Biochemist: The target is an NlpC/P60 domain-containing protein: MRLTLNNLVGTPWKELPCWELVVEVYKRAGIQLEPYATYWPDMNSPWHEVKEPEVGDIIVMNLYGNNADHIAVYVGEGKMIHSTEYAGVCIVPIDRLRKRILGVYRHKEAQND

The starting antibody Fv, numbered sequentially along each chain, is: VH: QVQLQESGPGLVKPSETLSLTCTVSGHSVHYFAKHWVRQAPGKGLEWLGVIDLFGRKTYNTPFTSRLTISVDTSKNQFSLKLSSVTAADTAVYYCARLQTEQSNHWGQGTLVTVSS VL: EIVLTQSPDFQSVTPKEKVTITCRASQSVENWLHWYQQKPDQSPKLLIKHASTLVSGIPSRFSGSGSGTDFTLTINSLEAEDAATYYCQQSYKLPFTFGQGTKLEIK

Modelled complex:
């Protein structure tokens, strides 16, 4: 999956919260996501769990509590793009939040070129 | 697979609070956006509000001051409270999963009558 | 908010005829427009998603078309069981909205 990330880093969280960032990244890749349907990691969803992230996979986390409450997009080289209330949209190493990762998921329409 | 069922009192007095619960089976209530929709007798469908898996709430404009949607993950339920009801709030109330990338599910609906 | 206006409000139709119901959005919803069927005393049932995608298990006589602001639900060769009220619904922007409904009856 190819990502177009131009002008995303530095966007305030109020403009692009975590899921809305994923929707924007996928829209730029030509994949329409439901704007108000977050991830669905079961057999009846367009997402399936993977062991190792590839570019475009979503990383689901429990950043603030005990349940899934945060999401990022893997951008390669051990890094992810996400949006937090404090920092807005930024790219960080996944290792900094590895203990918070609940799963990595790939969209059924994602393609590698 | 996913099933939703509404429960609560069928009769509510004017000025009181309408309270309904949606019980979910076949999936965790945490993993989908939770919608409420109503339909007055002989009228169309009216979207009331949603709470998403991140706990973010959006209410339809006429209801912003009277509506509360909440989730109880330990009971696999979500709830609706509508305060200060009048006869205009008499309707069938549905809880729903309105997603289209996955299965779309509605409860059976429960009639709530607001009457003295 | 995005207003959805259906036409007609009511239609009485002879079996086996073609039925067309329209939905107009007050602003573009791209393809995030869905069609529901509701029979008396039943919950709404999703027929068409994303403007034109037929839901699994729905008869092929149902079809949807359009994008942006103008959408159409078509029933090719109406059957008696299709007597119901039909709603369009958008999921492009919160609050979600429904059209006012189109009631179909059999002559």
């Amino acid at each position: 999956m190819r990502l177009t990330l131009n002008n995303l880093v530095g966007t305030p969280w109020k403009e692009l919260p975590c899921w809305e960032l994923v929707v924007e990244v996928y829209k730029r890749a030509g994949i329409q996501l439901e704007p108000y349907a977050t991830y669905w990691p079961d057999m009846n969803s367009p997402w399936h769990e993977v062991k190792e992230p590839e570019v475009g996979d979503i990383i689901v986390m429990n950043l603030y509590g005990n349940n899934a409450d945060h999401i990022a997009v893997y951008v390669g080289e051990g890094k992810m793009i996400h949006s937090t209330e404090y920092a807005g949209v930024c790219i960080v190493p996944i290792d900094r939040l590895r203990k918070r990762i609940l799963g990595v998921y790939r969209h059924k329409e994602a393609q590698n070129d | 697979q996913v099933q939703l069922q509404e429960s609560g009192p069928g009769l509510v007095k004017p000025s009181e609070t309408l309270s309904l619960t949606c019980t979910v089976s076949g999936h965790s209530v945490h993993y989908f956006a939770k919608h409420w929709v109503r339909q007055a007798p002989g009228k169309g469908l009216e979207w009331l509000g949603v709470i998403d898996l991140f706990g973010r709430k959006t209410y339809n404009t006429p209801f912003t001051s009277r509506l509360t949607i909440s989730v109880d993950t330990s009971k696999n339920q979500f709830s609706l409270k509508l305060s200060s009801v009048t006869a205009a709030d008499t309707a069938v109330y549905y809880c729903a999963r309105l997603q289209t990338e996955q299965s779309n599910h509605w409860g059976q609906g429960t009639l709530v009558t607001v009457s003295s | 908010e995005i207003v959805l206006t259906q036409s007609p409000d009511f239609q009485s139709v002879t079996p086996k005829e073609k039925v067309t119901i329209t939905c107009r959005a007050s602003q573009s919803v791209e393809n995030w427009l869905h069609w529901y069927q509701q029979k008396p005393d039943q919950s709404p049932k999703l027929l068409i998603k994303h403007a034109s995608t037929l839901v699994s298990g729905i008869p092929s006589r149902f079809s949807g078309s359009g994008s942006g602001t103008d959408f159409t639900l078509t029933i090719n060769s109406l059957e008696a069981e299709d007597a119901a009220t039909y709603y369009c619904q958008q999921s492009y922007k919160l609050p979600f909205t429904f059209g006012q409904g189109t009631k179909l009856e059999i002559k």

Structural biologist: All the structures and binding effects here come from computation rather than measurement.

Biochemist: After VL Leu94 to Ile, how well does the antibody bind?

Structural biologist: Probably about as well as before, so the parent sequence, our best so far, stays. Both isomers rest against target Tyr36. VH His30 loses its contacts with target Asn67 and Ala68, at no apparent cost.

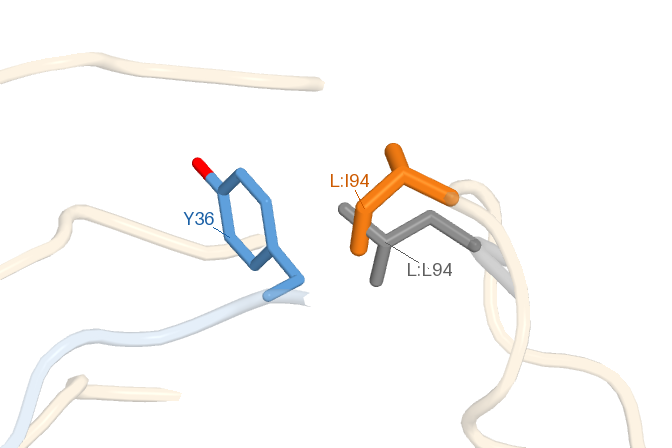
VL Leu94 to Ile beside target Tyr36, with the old side chain gray, the new one orange and the target blue. The close-ups each come from a single predicted structure, whose polar contacts are dashed; only those that persist from model to model count as bonds in the text.

Biochemist: Which binds more tightly, VL Trp32 to Lys or the parent sequence?

Structural biologist: The parent sequence, by a wide predicted margin. This CDR-L1 tryptophan lies across target Gln32, Leu33, Glu34 and Pro35. The candidate cannot be placed reliably, but a thin, charged lysine presumably makes a poor substitute for that broad ring.

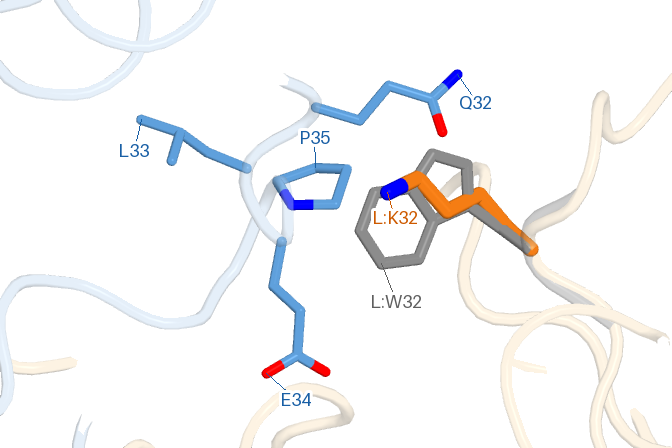
VL Trp32 to Lys, overlaid on the parent's pose, with target Gln32 through Pro35.

Biochemist: How does the candidate with VL Trp32 to Phe compare?

Structural biologist: It is predicted to bind much as the parent sequence does, and is not kept. Phenylalanine still covers target Gln32, Leu33 and Pro35. Target Glu34 loses the ring contact and a backbone hydrogen bond with VH Thr100, but gains a hydrogen bond with VL His50. A smaller aromatic seems sufficient.

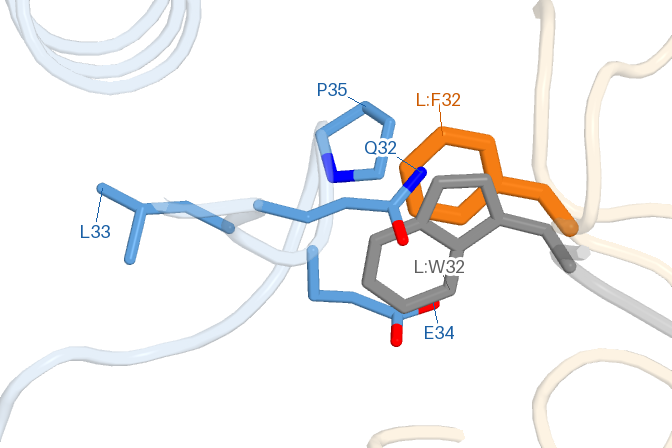
VL Trp32 to Phe, with target Gln32 through Pro35.

Biochemist: How does binding shift, if at all, with VH Phe54 to Lys?

Structural biologist: Predicted binding drops sharply. In CDR-H2, the phenylalanine nestles against target Cys18, Trp19, Asp69 and His70. There is no dependable pose with lysine; my inference is that this patch suits a nonpolar ring better than a charge, despite the aspartate.

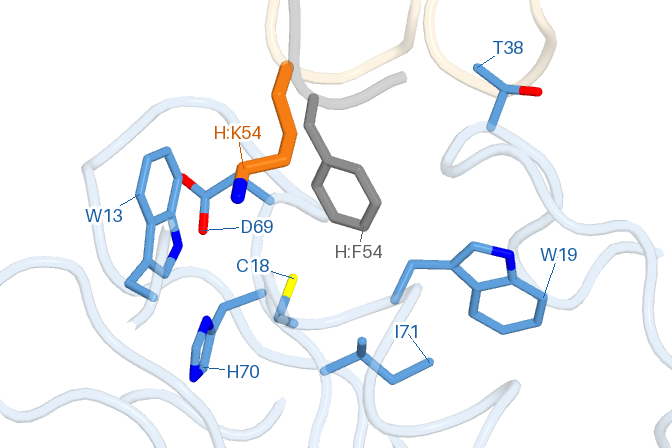
VH Phe54 to Lys, with target residues including Cys18, Trp19, Asp69 and His70.

Biochemist: Does VH Gln102 to Arg hurt or help?

Structural biologist: Neither, in the predictions, so glutamine stays. This CDR-H3 residue touches target Ser45, while arginine hydrogen-bonds to that serine's backbone and forms a salt bridge with target Asp42. However, VH His27 loses its hydrogen bond to the same aspartate, which may cancel the gain.

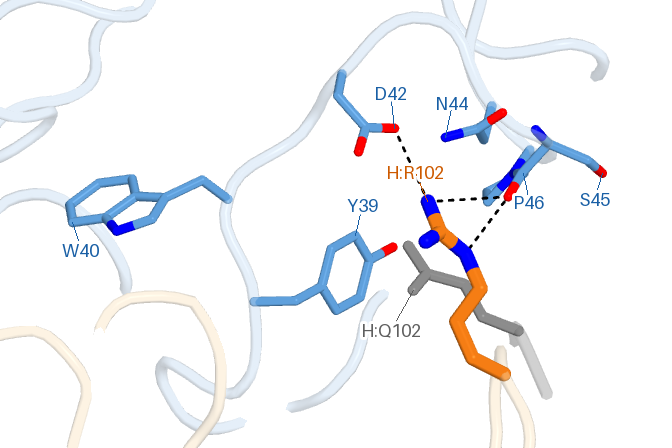
VH Gln102 to Arg, with target residues including Asp42 and Ser45.

Biochemist: How well does it bind after VH Gln99 to Asp?

Structural biologist: Probably better than before, and this candidate becomes the parent sequence. The CDR-H3 glutamine touches target Ala37, whereas aspartate sits against target Thr38 and Tyr39. VH Glu101 also reaches that tyrosine, and VH Gln102 gains a hydrogen bond to target Asp42. The shorter side chain may seat the loop better, outweighing the nearby like charge of target Glu34.

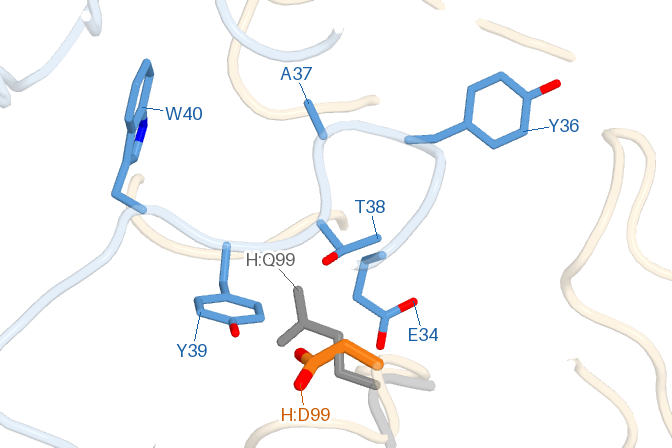
VH Gln99 to Asp, with target residues including Glu34, Ala37, Thr38 and Tyr39.

Biochemist: Which binds more tightly, VH Leu53 to Val or this new parent sequence?

Structural biologist: They look equivalent in the predictions, so valine is not adopted. The CDR-H2 leucine now contacts target Ala37, Thr38, Tyr39 and Trp40, and valine keeps all but Thr38. VH Phe54 picks up target His70 and Ile71 while VH Gln102 loses its bond to target Asp42, perhaps an even trade.

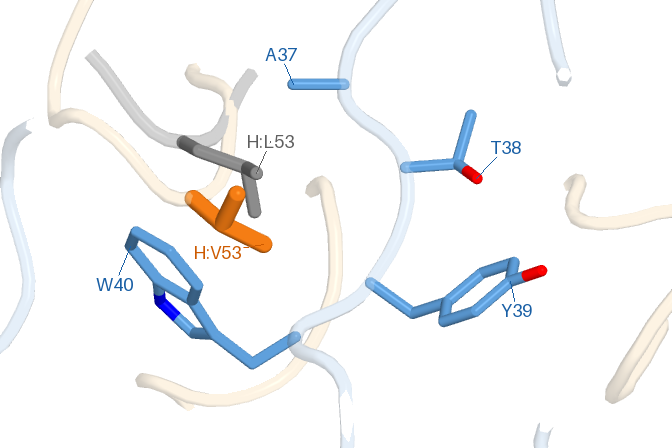
VH Leu53 to Val, with target Ala37 through Trp40.

Biochemist: Describe how VL Trp32 to Asn compares.

Structural biologist: It is expected to bind far more weakly than the parent sequence. No trustworthy pose emerges, but a small polar amide probably cannot cover target Gln32 through Pro35 as a ring does.

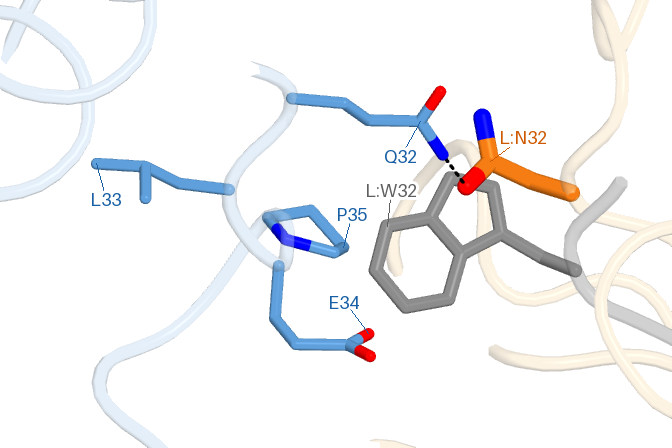
VL Trp32 to Asn, with target Gln32 through Pro35.

Biochemist: Does binding shift with VH Arg97 to Glu?

Structural biologist: Steeply downward, by prediction. This arginine at the base of CDR-H3 only grazes target Tyr39, and the candidate's pose is uncertain, so the contacts do not explain the loss. Reversing the charge might disturb the loop's shape.

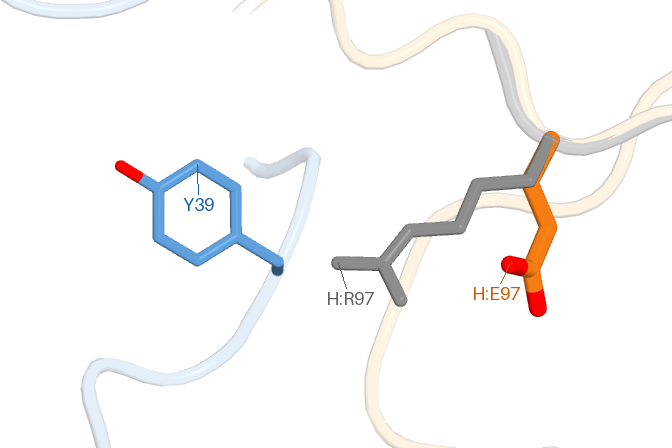
VH Arg97 to Glu, overlaid on the parent's pose, with target Tyr39.

Biochemist: Does VH Arg56 to Lys help or hurt?

Structural biologist: It hurts predicted binding. Lysine preserves the CDR-H2 salt bridge with target Glu20, but the antibody shifts, losing the backbone hydrogen bonds from VH Tyr31 to target Trp40 and from VH Ala33 to target Thr38. Arginine's longer reach may let the bridge and those bonds coexist.

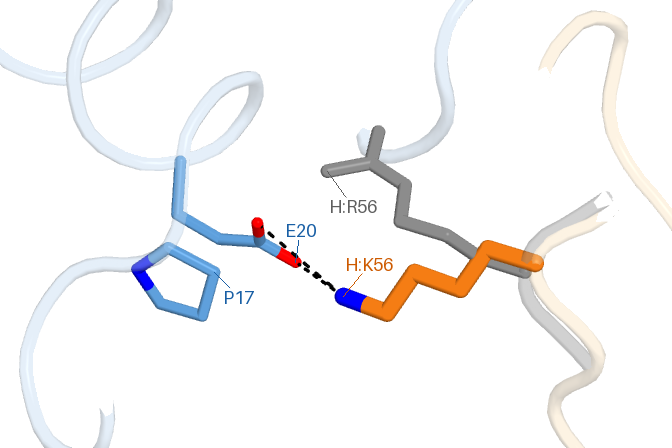
VH Arg56 to Lys, with the parent overlaid on the new pose, beside target Pro17 and Glu20.

Biochemist: After VH Leu53 to Ile, how well does it bind?

Structural biologist: Probably better, and the edit joins VH Asp99 in the parent sequence. Isoleucine keeps target Ala37, Tyr39 and Trp40 and gives up Thr38. Valine has those same partners without the benefit, so contacts alone do not explain it. Branching near the backbone while retaining leucine's bulk may give a snugger fit.

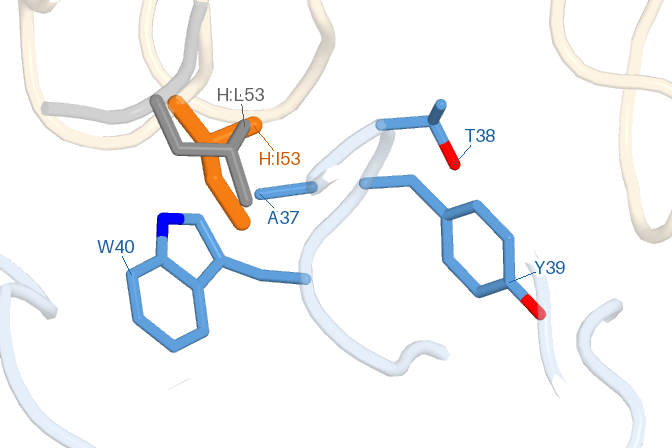
VH Leu53 to Ile, with target Ala37 through Trp40.

Biochemist: On that background, which binds more tightly, VH Arg56 to Lys or the parent sequence?

Structural biologist: The parent sequence is predicted to be far tighter. Here lysine loses the salt bridge with target Glu20 and finds no stable partner, while VH Phe54 loses target Asp69. Positive charge alone appears insufficient.

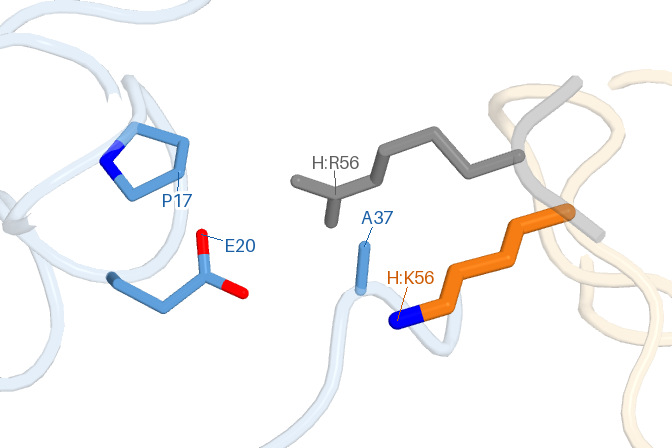
VH Arg56 to Lys, with target Pro17, Glu20 and Ala37.

Biochemist: How does the candidate with VL Leu94 to Ala bind?

Structural biologist: Far more weakly than the parent sequence, as modelled. The CDR-L3 leucine leans on target Tyr36, but alanine makes no lasting contact. Since isoleucine is tolerated, the position seems to need enough nonpolar bulk to reach that ring.

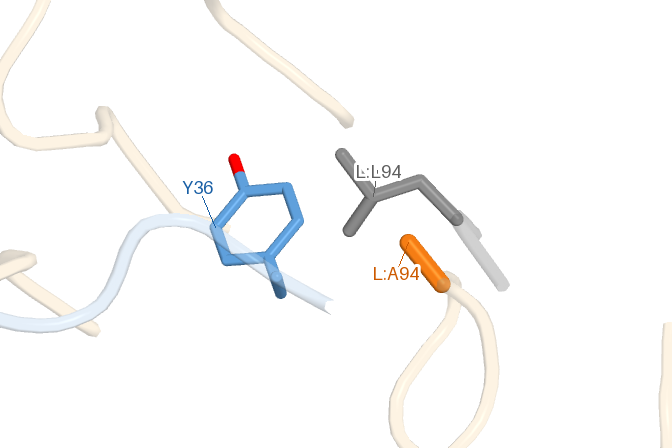
VL Leu94 to Ala, with target Tyr36.

Biochemist: What shift, if any, comes with VL Trp32 to Gly?

Structural biologist: A large fall in computed binding. Contact along target Gln32 through Pro35 shrinks to a faint touch on Gln32. VH His30, Tyr31 and Ala33 also lose their hydrogen bonds to the target backbone, suggesting that the ring helps position the whole antibody.

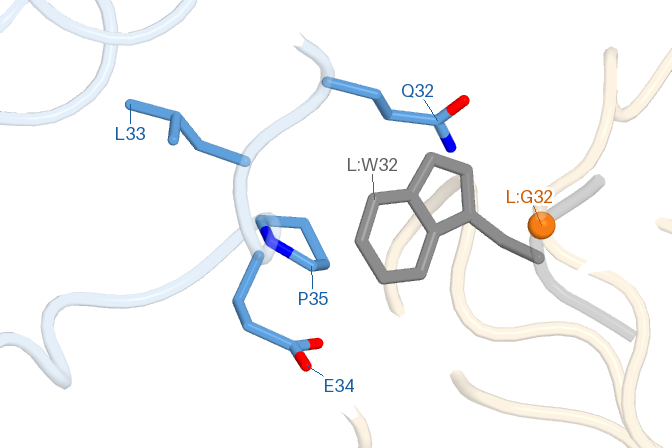
VL Trp32 to Gly, with target Gln32 through Pro35.

Biochemist: On the other chain, does VH Phe32 to Gln hurt or help?

Structural biologist: It is predicted to hurt. Either residue only brushes target Thr38 and Tyr39, so direct contacts offer little explanation. The ring may support CDR-H1, and without it VH Asp99 lies close to the like-charged target Glu34, which could contribute.

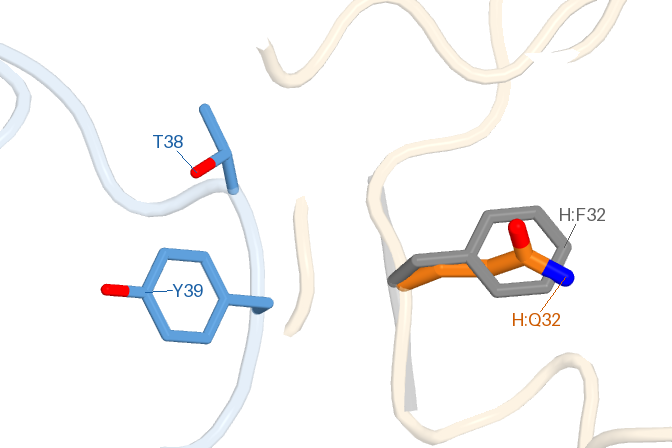
VH Phe32 to Gln, with target Thr38 and Tyr39.

Biochemist: How well does it bind after VH Phe32 to Lys?

Structural biologist: Probably less well than before. Lysine makes fuller contact with target Tyr39, but VH Phe54 loses target Asp69 and VL Glu30 loses its hydrogen bond to target Gln32. New contacts elsewhere apparently do not compensate. As with glutamine, a flexible polar chain may brace the loop less well than a ring.

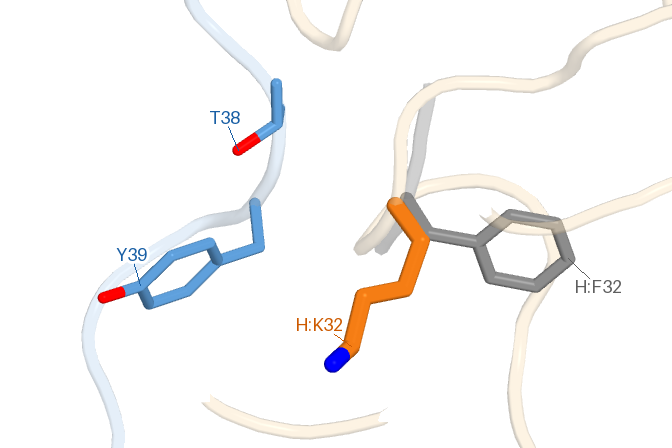
VH Phe32 to Lys, with target Thr38 and Tyr39.

Biochemist: Which binds more tightly, VL Tyr92 to Asp or the parent sequence?

Structural biologist: The predictions strongly favor the parent sequence. This CDR-L3 tyrosine only skims target Pro35, and the candidate has no reliable placement, so the cause is unclear. The ring might support neighboring binder residues in a way a small acid cannot.

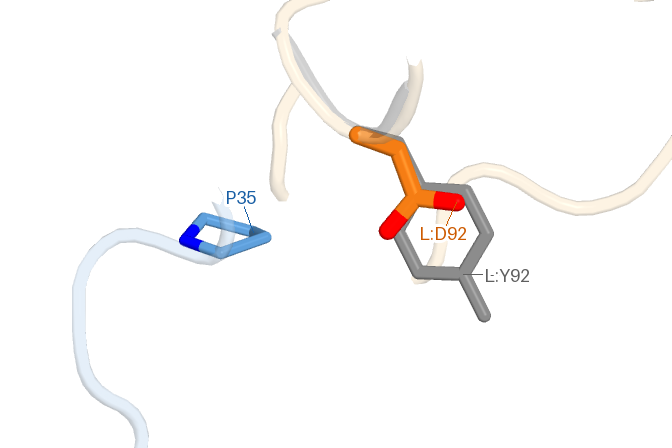
VL Tyr92 to Asp, overlaid on the parent's pose, with target Pro35.

Biochemist: Which candidate ranks highest overall?

Structural biologist: The one carrying VH Gln99 to Asp and VH Leu53 to Ile, predicted to bind far better than the start, with a confidently modelled interface: VH: QVQLQESGPGLVKPSETLSLTCTVSGHSVHYFAKHWVRQAPGKGLEWLGVIDIFGRKTYNTPFTSRLTISVDTSKNQFSLKLSSVTAADTAVYYCARLDTEQSNHWGQGTLVTVSS VL: EIVLTQSPDFQSVTPKEKVTITCRASQSVENWLHWYQQKPDQSPKLLIKHASTLVSGIPSRFSGSGSGTDFTLTINSLEAEDAATYYCQQSYKLPFTFGQGTKLEIK

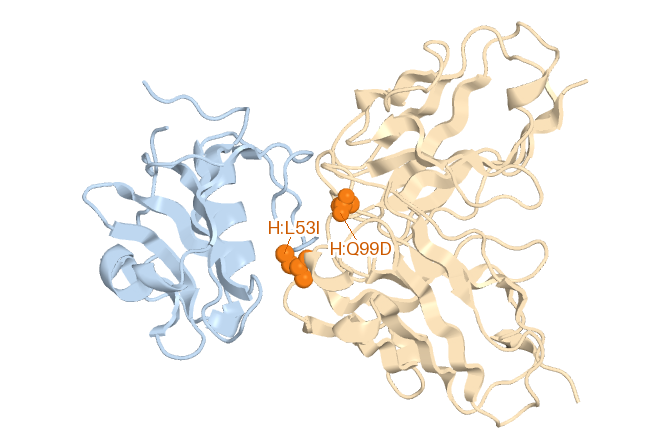
The final complex, with the target pale blue, the binder pale orange, and VH Ile53 and Asp99 as orange spheres.

Biochemist: What does this target want from a binder?

Structural biologist: The predictions favor close coverage of target Gln32 through Trp40. That means an aromatic ring at VL position 32, leucine or isoleucine at VL 94 against target Tyr36, isoleucine at VH 53, and aspartate at VH 99 beside target Tyr39. Hydrogen bonds hold the same stretch, from the backbones of VH Tyr31 and Ala33 to target Trp40 and Thr38, and from VH Thr100 and Glu101 to target Glu34. Alongside, they favor VH Phe54 against target Cys18 and Trp19, and VH Arg56 paired with target Glu20.

They argue against replacing the contacting rings with charged or small residues, trimming VL Leu94 to alanine, or substituting lysine for VH Arg56. They also favor keeping VH Phe32, VH Arg97 and VL Tyr92, which seem to matter despite hardly meeting the target.